# Nanobody mutations against a PilT domain protein

The target is a PilT protein domain protein from Methanomicrobia, possibly a single domain of it.

Target sequence: MILLDTSCLIDFFRGSPEAYSCIKGRSYAVTAISCHEILAGVKRTKAKREEEFFRDFFKEVIVLEYTIEAAEESSSVSASLAALGKPVNALDILIAGTAISEGIRDIHISQFKGSGLKNCIHF

Starting nanobody: EVQLVESGGGLVQPGGSLRLSCAASGFTIRYHFMSWVRQAPGKGLEWVSYIAPLSGGTNYADSVKGRFTISRDNSKNTLYLQMNSLRAEDTASYYCARDGFFSLNFVVWGQGTLVTVSS

Here is the predicted structure of the unmutated complex.
Amino acid sequence: MILLDTSCLIDFFRGSPEAYSCIKGRSYAVTAISCHEILAGVKRTKAKREEEFFRDFFKEVIVLEYTIEAAEESSSVSASLAALGKPVNALDILIAGTAISEGIRDIHISQFKGSGLKNCIHF
Amino acid sequence: EVQLVESGGGLVQPGGSLRLSCAASGFTIRYHFMSWVRQAPGKGLEWVSYIAPLSGGTNYADSVKGRFTISRDNSKNTLYLQMNSLRAEDTASYYCARDGFFSLNFVVWGQGTLVTVSS
């Protein structure tokens, strides 16, 4: 199973060949954090057709919740990155913690390149 | 209820052109990845092209880049494949297919339309 961050999911629906080849034919999940980011964006722009599309999409895919176990993991990631002096988007940290708490090894989180986190997949 | 019907195949000389159509019913093609796939006689399936939902980003197999163009008309719920500079190696049955978000396999298939490129 591969966990997709928000940017990878957007690239997939834009038709990126790299995102398509990564995702197509694999079991994958998204997080409720990515659902929030996408739905907030389409609501801000009042893109009602896109909003309806993504609501239907989120009903058909595995959407992982942000749990207390995810918070334990994301807080550890946050502290490690702060010690390294690396500014990372707070929501990407929550996505990473969710992935770690679920035992997901195949993740695409571009913000963590060079952070020492394992199982980042870039296409 | 959900159907894909291809048309526009036929016999054409090398260097010629054809436009394939795929009429969709029972669903809205704009909300799906839609693909063209072909099968040459005695060969396996070869993916040709896709068009992404919504904004319609496209991609092509290397064997057809620059010669084939996928498009759709959302008001007619119809997918197209414009095939130019046809070669003998393009001889195949061409299928349109609706993609599943998570599946290795295409979810819905048409019956196919035969394209024969011959002198």

The target site is largely helical. It combines aromatic residues (Phe12, Phe13, Tyr20, Phe53, Phe57) with charged ones (Lys24, Arg49) and loop backbone at Gly15 and Gly25.

All structures and binding outcomes here are computed predictions, not measurements. Numbering runs sequentially along each chain, without an antibody scheme. Each mutant is compared with its parent, the best design so far, which is replaced only where stated.

## Tyr50Asn

Does Tyr50Asn favour or disfavour binding?

Prediction: It disfavours binding. In CDR2, Tyr50 hydrogen-bonds to the target's Gly15 backbone and lies against Gly15 and Tyr20. The mutant cannot be placed reliably, but asparagine is probably too short to do both jobs.

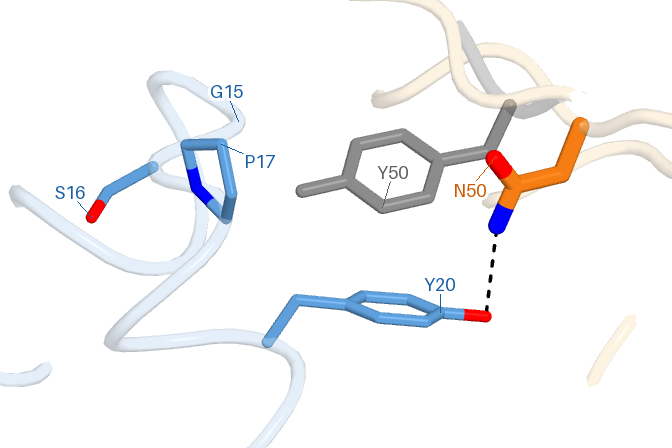
Tyr50Asn, with the old side chain gray, the new one orange, and target Gly15, Ser16, Pro17 and Tyr20 blue. Each close-up shows one of several predicted models, with close polar atoms joined by dashes; only those that persist from model to model count as bonds in the text.

## Arg30Ile, Tyr31Trp and Phe33Ser

What is the verdict on these CDR1 mutations: tighter, looser or the same binding?

Prediction: Far looser. In the parent, Arg30 sits near target Arg49, Tyr31 meets target Phe53, and Phe33 rests on target Phe12, Phe13 and Tyr20. No dependable pose emerges. Losing the Phe33 ring is a plausible cause, though it is not isolated.

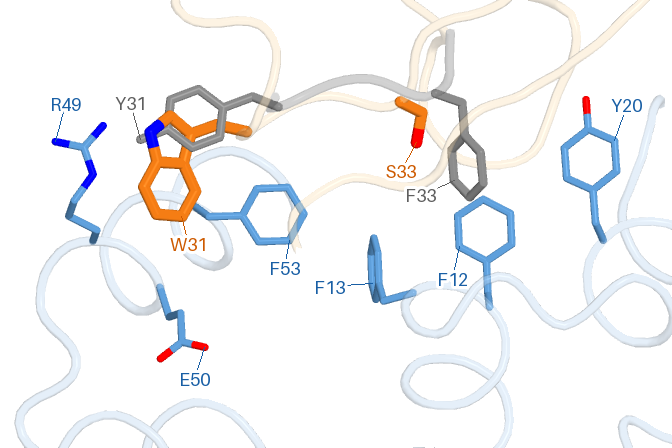
Tyr31Trp and Phe33Ser with target Phe12, Phe13, Tyr20 and Phe53.

## Ala52Gly and Phe102Pro

Does this pair improve binding?

Prediction: No, it makes binding worse. Ala52 only grazes target residues 13–15, while Phe102 in CDR3 contacts target Tyr28 and Val61. The mutant's placement is uncertain; proline may distort CDR3, or glycine may loosen CDR2.

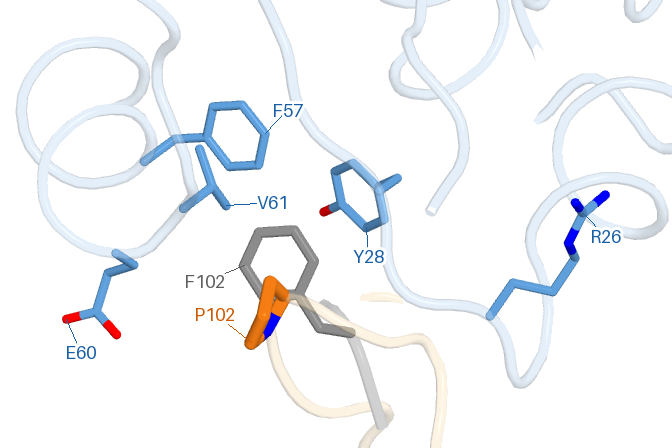
Phe102Pro with target Tyr28, Phe57 and Val61.

## Leu54Phe, Gly57Arg and Asn59Lys

Say these mutations enter CDR2: gain, loss or no real change in binding?

Prediction: Loss. The parent's Leu54 meets target Phe53, Gly57 skims target Arg14 and Gly15, and Asn59 meets target Pro17. The new contacts are unresolved, but extra bulk or positive charge near target Arg14 could be responsible.

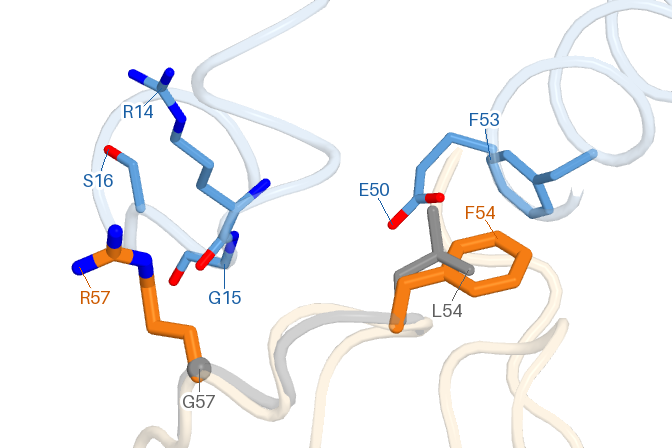
Leu54Phe and Gly57Arg, overlaid on the parent's pose, with target Arg14, Gly15 and Phe53.

## Tyr31Leu and Pro53Met

Does the nanobody bind better with this pair?

Prediction: No, worse. Both original residues contact target Phe53, and Pro53 also reaches target Phe13. The mutant has no trustworthy pose. Both replacements are hydrophobic, which suggests that shape matters too.

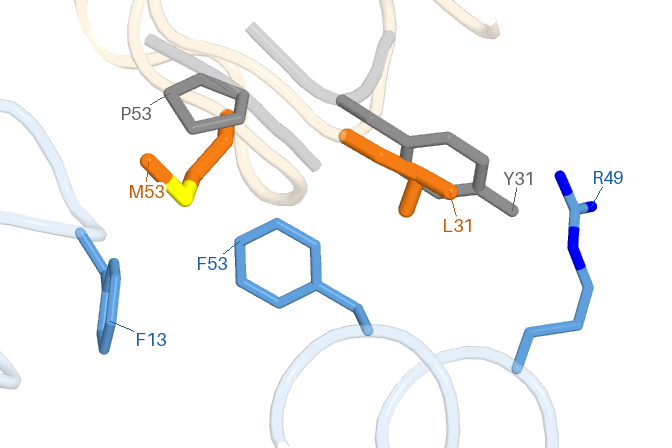
Pro53Met and Tyr31Leu with target Phe13, Arg49 and Phe53.

## Pro53Ala

Is binding favoured or disfavoured by Pro53Ala?

Prediction: Disfavoured. Alanine's contacts are uncertain, but it offers less surface to target Phe13 and Phe53 and restrains the backbone less. Proline may therefore supply both packing and loop shape.

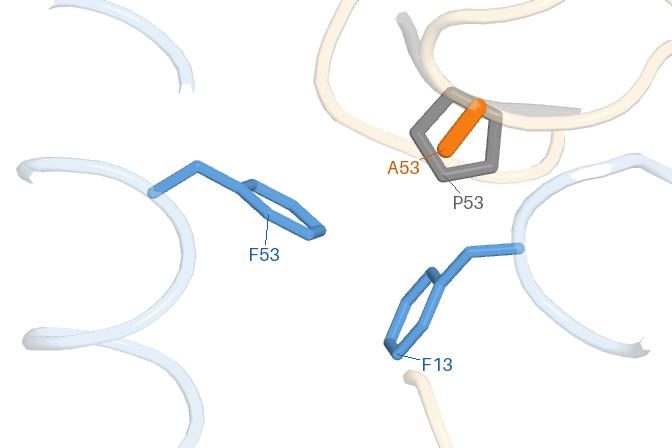
Pro53Ala with target Phe13 and Phe53.

## Ala52His

Is binding tighter, looser or the same with Ala52His?

Prediction: Looser. Ala52 lies just within reach of target Phe13, Arg14 and Gly15. A histidine ring may crowd this gap, although no reliable pose confirms it.

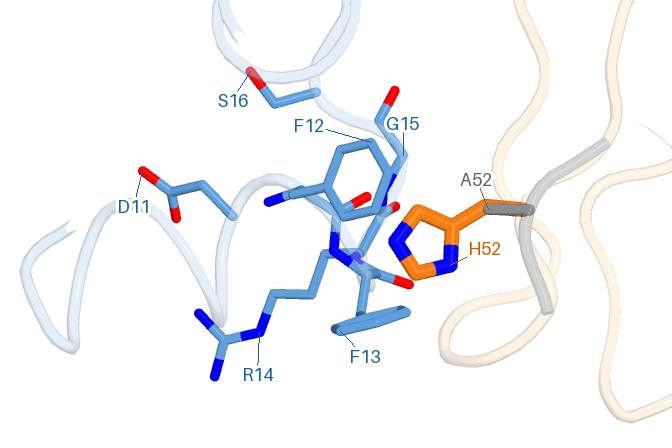
Ala52His, overlaid on the parent's pose, with target Phe13, Arg14 and Gly15.

## Tyr31Asn

Does Tyr31Asn improve binding?

Prediction: Yes, and this mutant becomes the parent. The smaller, polar asparagine rests against target Phe53 as tyrosine does, so that contact does not explain the gain.

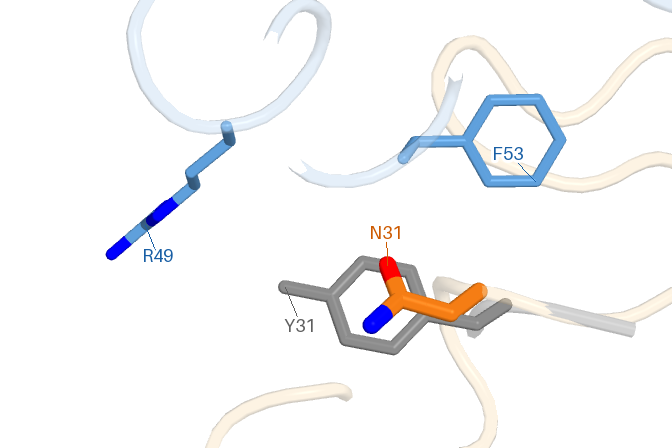
Tyr31Asn with target Arg49 and Phe53.

## Tyr50Lys, Ser55Tyr and Phe101Tyr

Suppose the binder carries all three: gain, loss or no real change?

Prediction: Loss. Lysine removes the ring lying on target Gly15 and Tyr20, and Tyr55 adds bulk where serine brushes target Arg14. Tyr101 adds a hydroxyl to a ring that contacts target Phe13, Phe53, Phe57 and Glu60. With the pose uncertain, any could contribute.

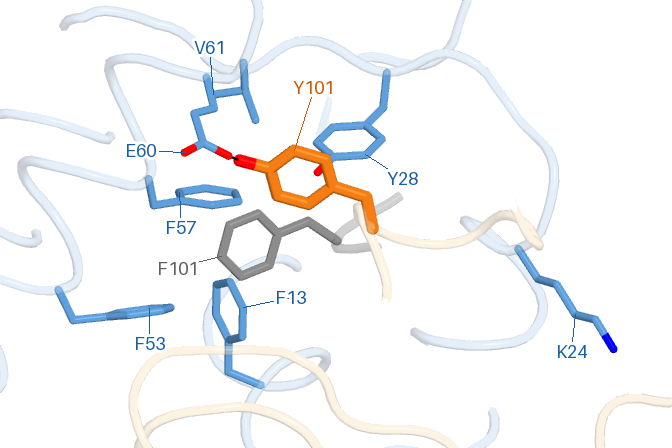
Phe101Tyr with target Phe13, Phe53, Phe57 and Glu60.

## Gly100Ser

Does the nanobody bind better with Gly100Ser?

Prediction: No, about the same. In CDR3, the Gly100 backbone hydrogen-bonds to target Lys24, whereas serine scarcely reaches it. That bond appears dispensable.

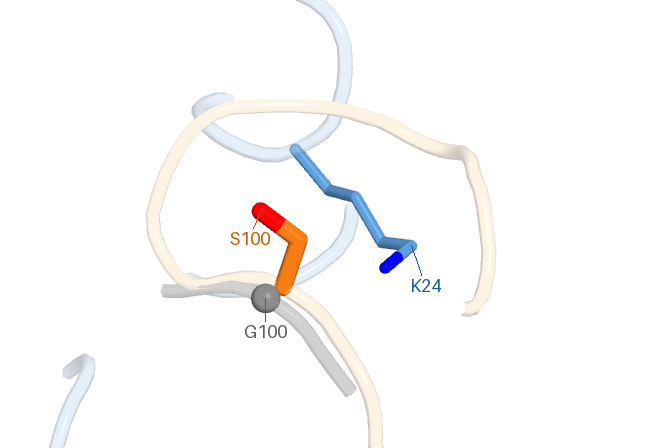
Gly100Ser with target Lys24.

## Tyr50Pro and Phe102Arg

Does this pair favour or disfavour binding?

Prediction: It strongly disfavours binding. In this parent, Phe102 nestles among target Phe12, Ile23, Tyr28, Phe57 and Val61, a hydrophobic setting probably ill suited to arginine. Pro50 cannot reproduce tyrosine's hydrogen bond to target Gly15. No convincing pose emerges, and the two effects cannot be separated.

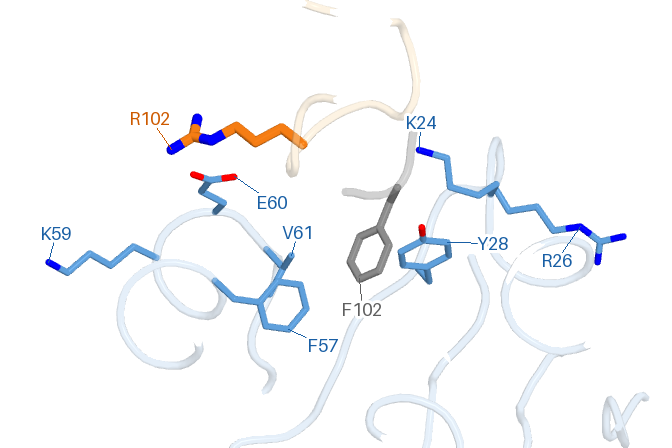
Phe102Arg, overlaid on the parent's pose, with target Tyr28, Phe57 and Val61.

## Gly57Asn and Asp99Glu

What is the verdict on this pair: tighter, looser or the same?

Prediction: About the same. Asn57 gains packing and a hydrogen bond to the backbone at target Arg14. Glu99 keeps aspartate's salt bridge to target Lys24 and hydrogen bond to target Tyr20, adding packing on that ring. However, Tyr50 loses packing on target Gly15, and Phe102 on target Val61, perhaps cancelling the gains.

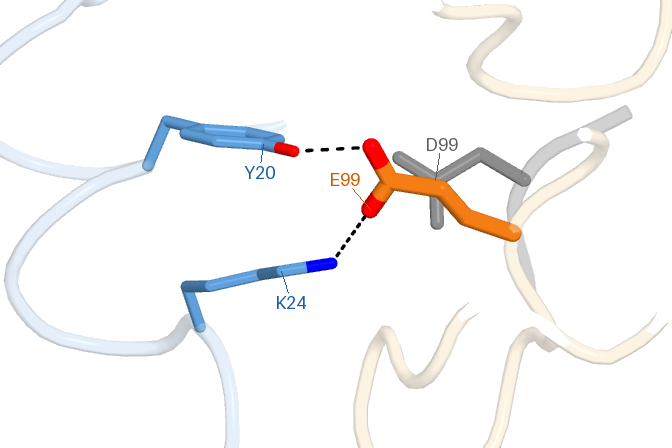
Asp99Glu with target Tyr20 and Lys24.

## Phe33Tyr, Asp99Glu and Phe102Leu

Do these mutations improve binding?

Prediction: Yes, and all three carry forward. Tyr33 adds a hydrogen bond to the target's Phe12 backbone, still contacting Phe12 and Tyr20 but leaving Phe13. Glu99 again keeps its polar bonds and leans on target Tyr20. Leu102 retains only target Val61.

Nearby, Leu104 shifts from target Gly25 to Phe12 and Ile23. Gly100 and Ser103 lose their backbone bonds to target Lys24, and Ser103 bonds to target Gly25 instead. No single mutation can take the credit.

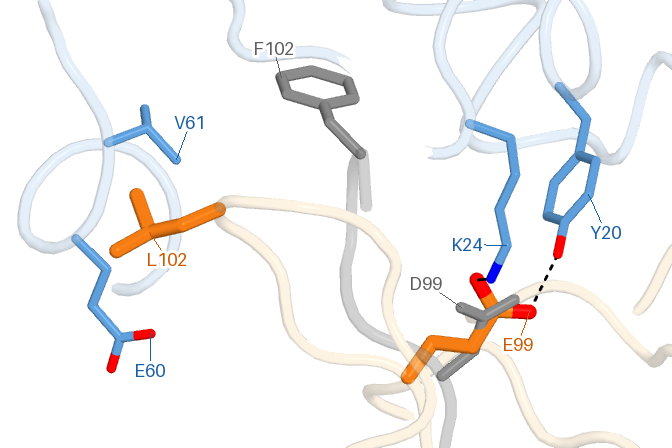
Phe102Leu and Asp99Glu, with the old binder overlaid on the new pose, beside target Tyr20, Lys24, Glu60 and Val61.

## Arg30Asn

Say Arg30Asn enters the binder: gain, loss or no real change?

Prediction: No real change. Asparagine removes a positive charge near target Arg49 but makes little contact there. Ser55 also gains a hydrogen bond to the target's Phe13 backbone. Relieving the repulsion is apparently not enough.

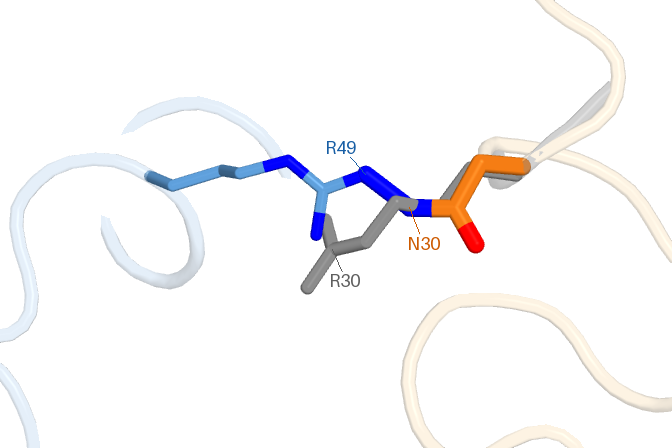
Arg30Asn with target Arg49.

## Tyr33Trp

Does the nanobody bind better with Tyr33Trp?

Prediction: No, about the same. Tryptophan loses the hydrogen bond to target Phe12 but covers target Gly15 as well as Phe12 and Tyr20. Broader packing may compensate.

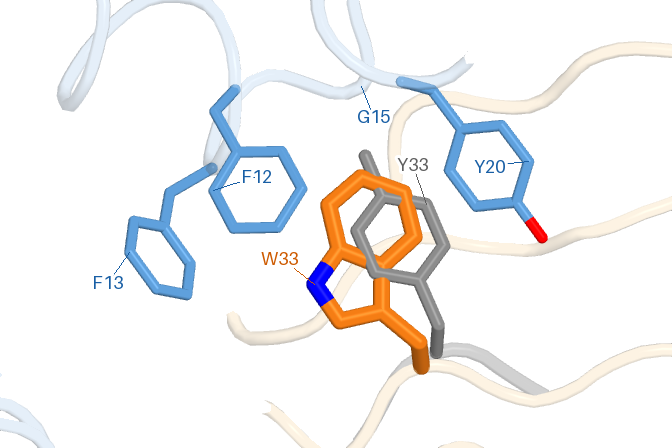
Tyr33Trp with target Phe12, Phe13, Gly15 and Tyr20.

## Arg30Asp and Phe101Leu

Is binding favoured or disfavoured by this pair?

Prediction: Favoured, and both join the parent. Asp30 forms a salt bridge with target Arg49, to which Asn31 now hydrogen-bonds. Leu101 keeps the backbone bond to target Tyr28, exchanging contacts with target Phe53, Phe57 and Glu60 for Phe13. Charge attraction could explain the contrast with Arg30Asn, but leucine may also contribute.

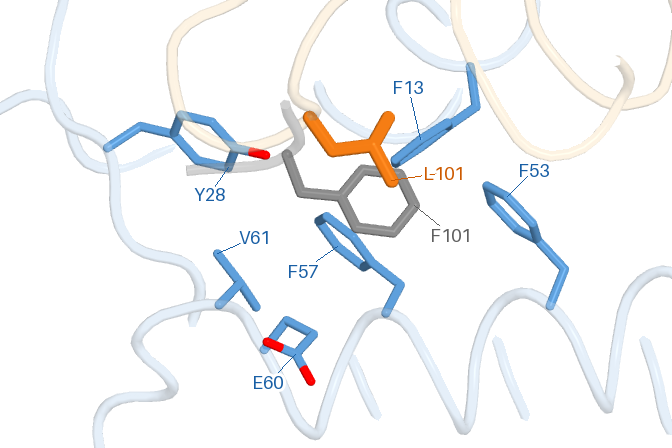
Phe101Leu with target Phe13, Tyr28, Phe53 and Phe57.

## Gly100Ser in the current parent

Is binding tighter, looser or the same with Gly100Ser in this background?

Prediction: Tighter, and serine is kept. Neither residue makes a lasting target contact, but neighbouring Leu101 gains packing on target Phe12 and Phe57. Serine may act through the shape of the altered CDR3, which would fit its earlier neutral result.

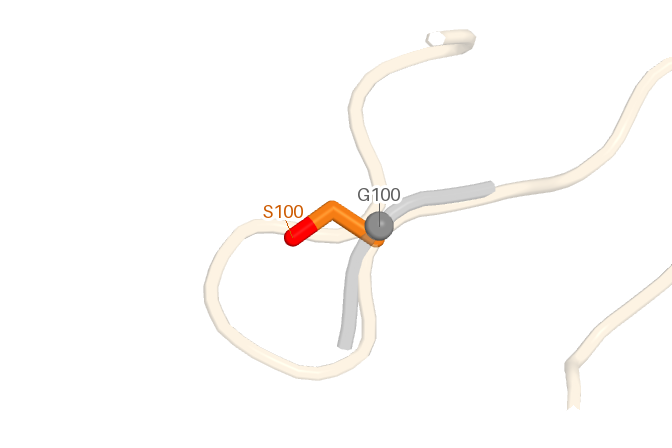
Gly100Ser, with no target residue close enough to draw.

## What this target wants from a binder

The best design combines Arg30Asp, Tyr31Asn, Phe33Tyr, Asp99Glu, Gly100Ser, Phe101Leu and Phe102Leu. It is predicted to bind far better than the starting nanobody, with a confidently modelled interface.

Final sequence: EVQLVESGGGLVQPGGSLRLSCAASGFTIDNHYMSWVRQAPGKGLEWVSYIAPLSGGTNYADSVKGRFTISRDNSKNTLYLQMNSLRAEDTASYYCARESLLSLNFVVWGQGTLVTVSS

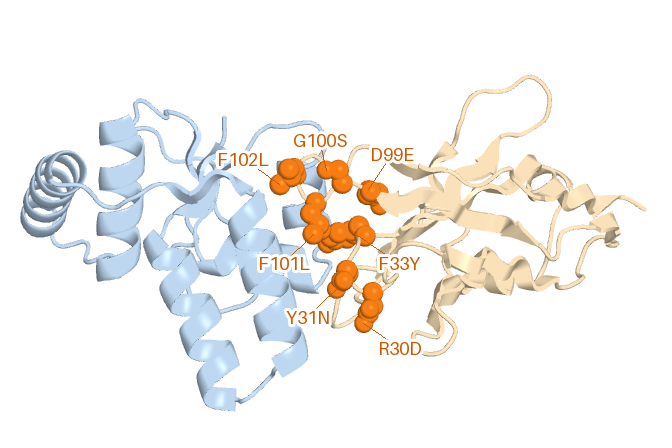
The final complex, with the target pale blue, the binder pale orange and the mutated side chains as orange spheres.

The predictions favour hydrophobic coverage of the target's aromatic surface. Binder Pro53 and Leu54 cover target Phe53, Leu101 reaches the phenylalanine cluster, Leu102 meets target Val61, and Leu104 lies on target Phe12, Tyr20 and Ile23. Aromatic rings suit binder positions 33 and 50, where tyrosines also hydrogen-bond to target backbone.

They also favour acidic residues at binder positions 30 and 99, opposite target Arg49 and Lys24. Asn31 and Ser100 are the only individually isolated gains, and serine's benefit depends on its background.

The predictions argue against Tyr50Asn, Pro53Ala and Ala52His. More tentatively, because these appear only in combinations, they discourage serine at binder position 33, proline or arginine at 102, and added bulk and positive charge in CDR2.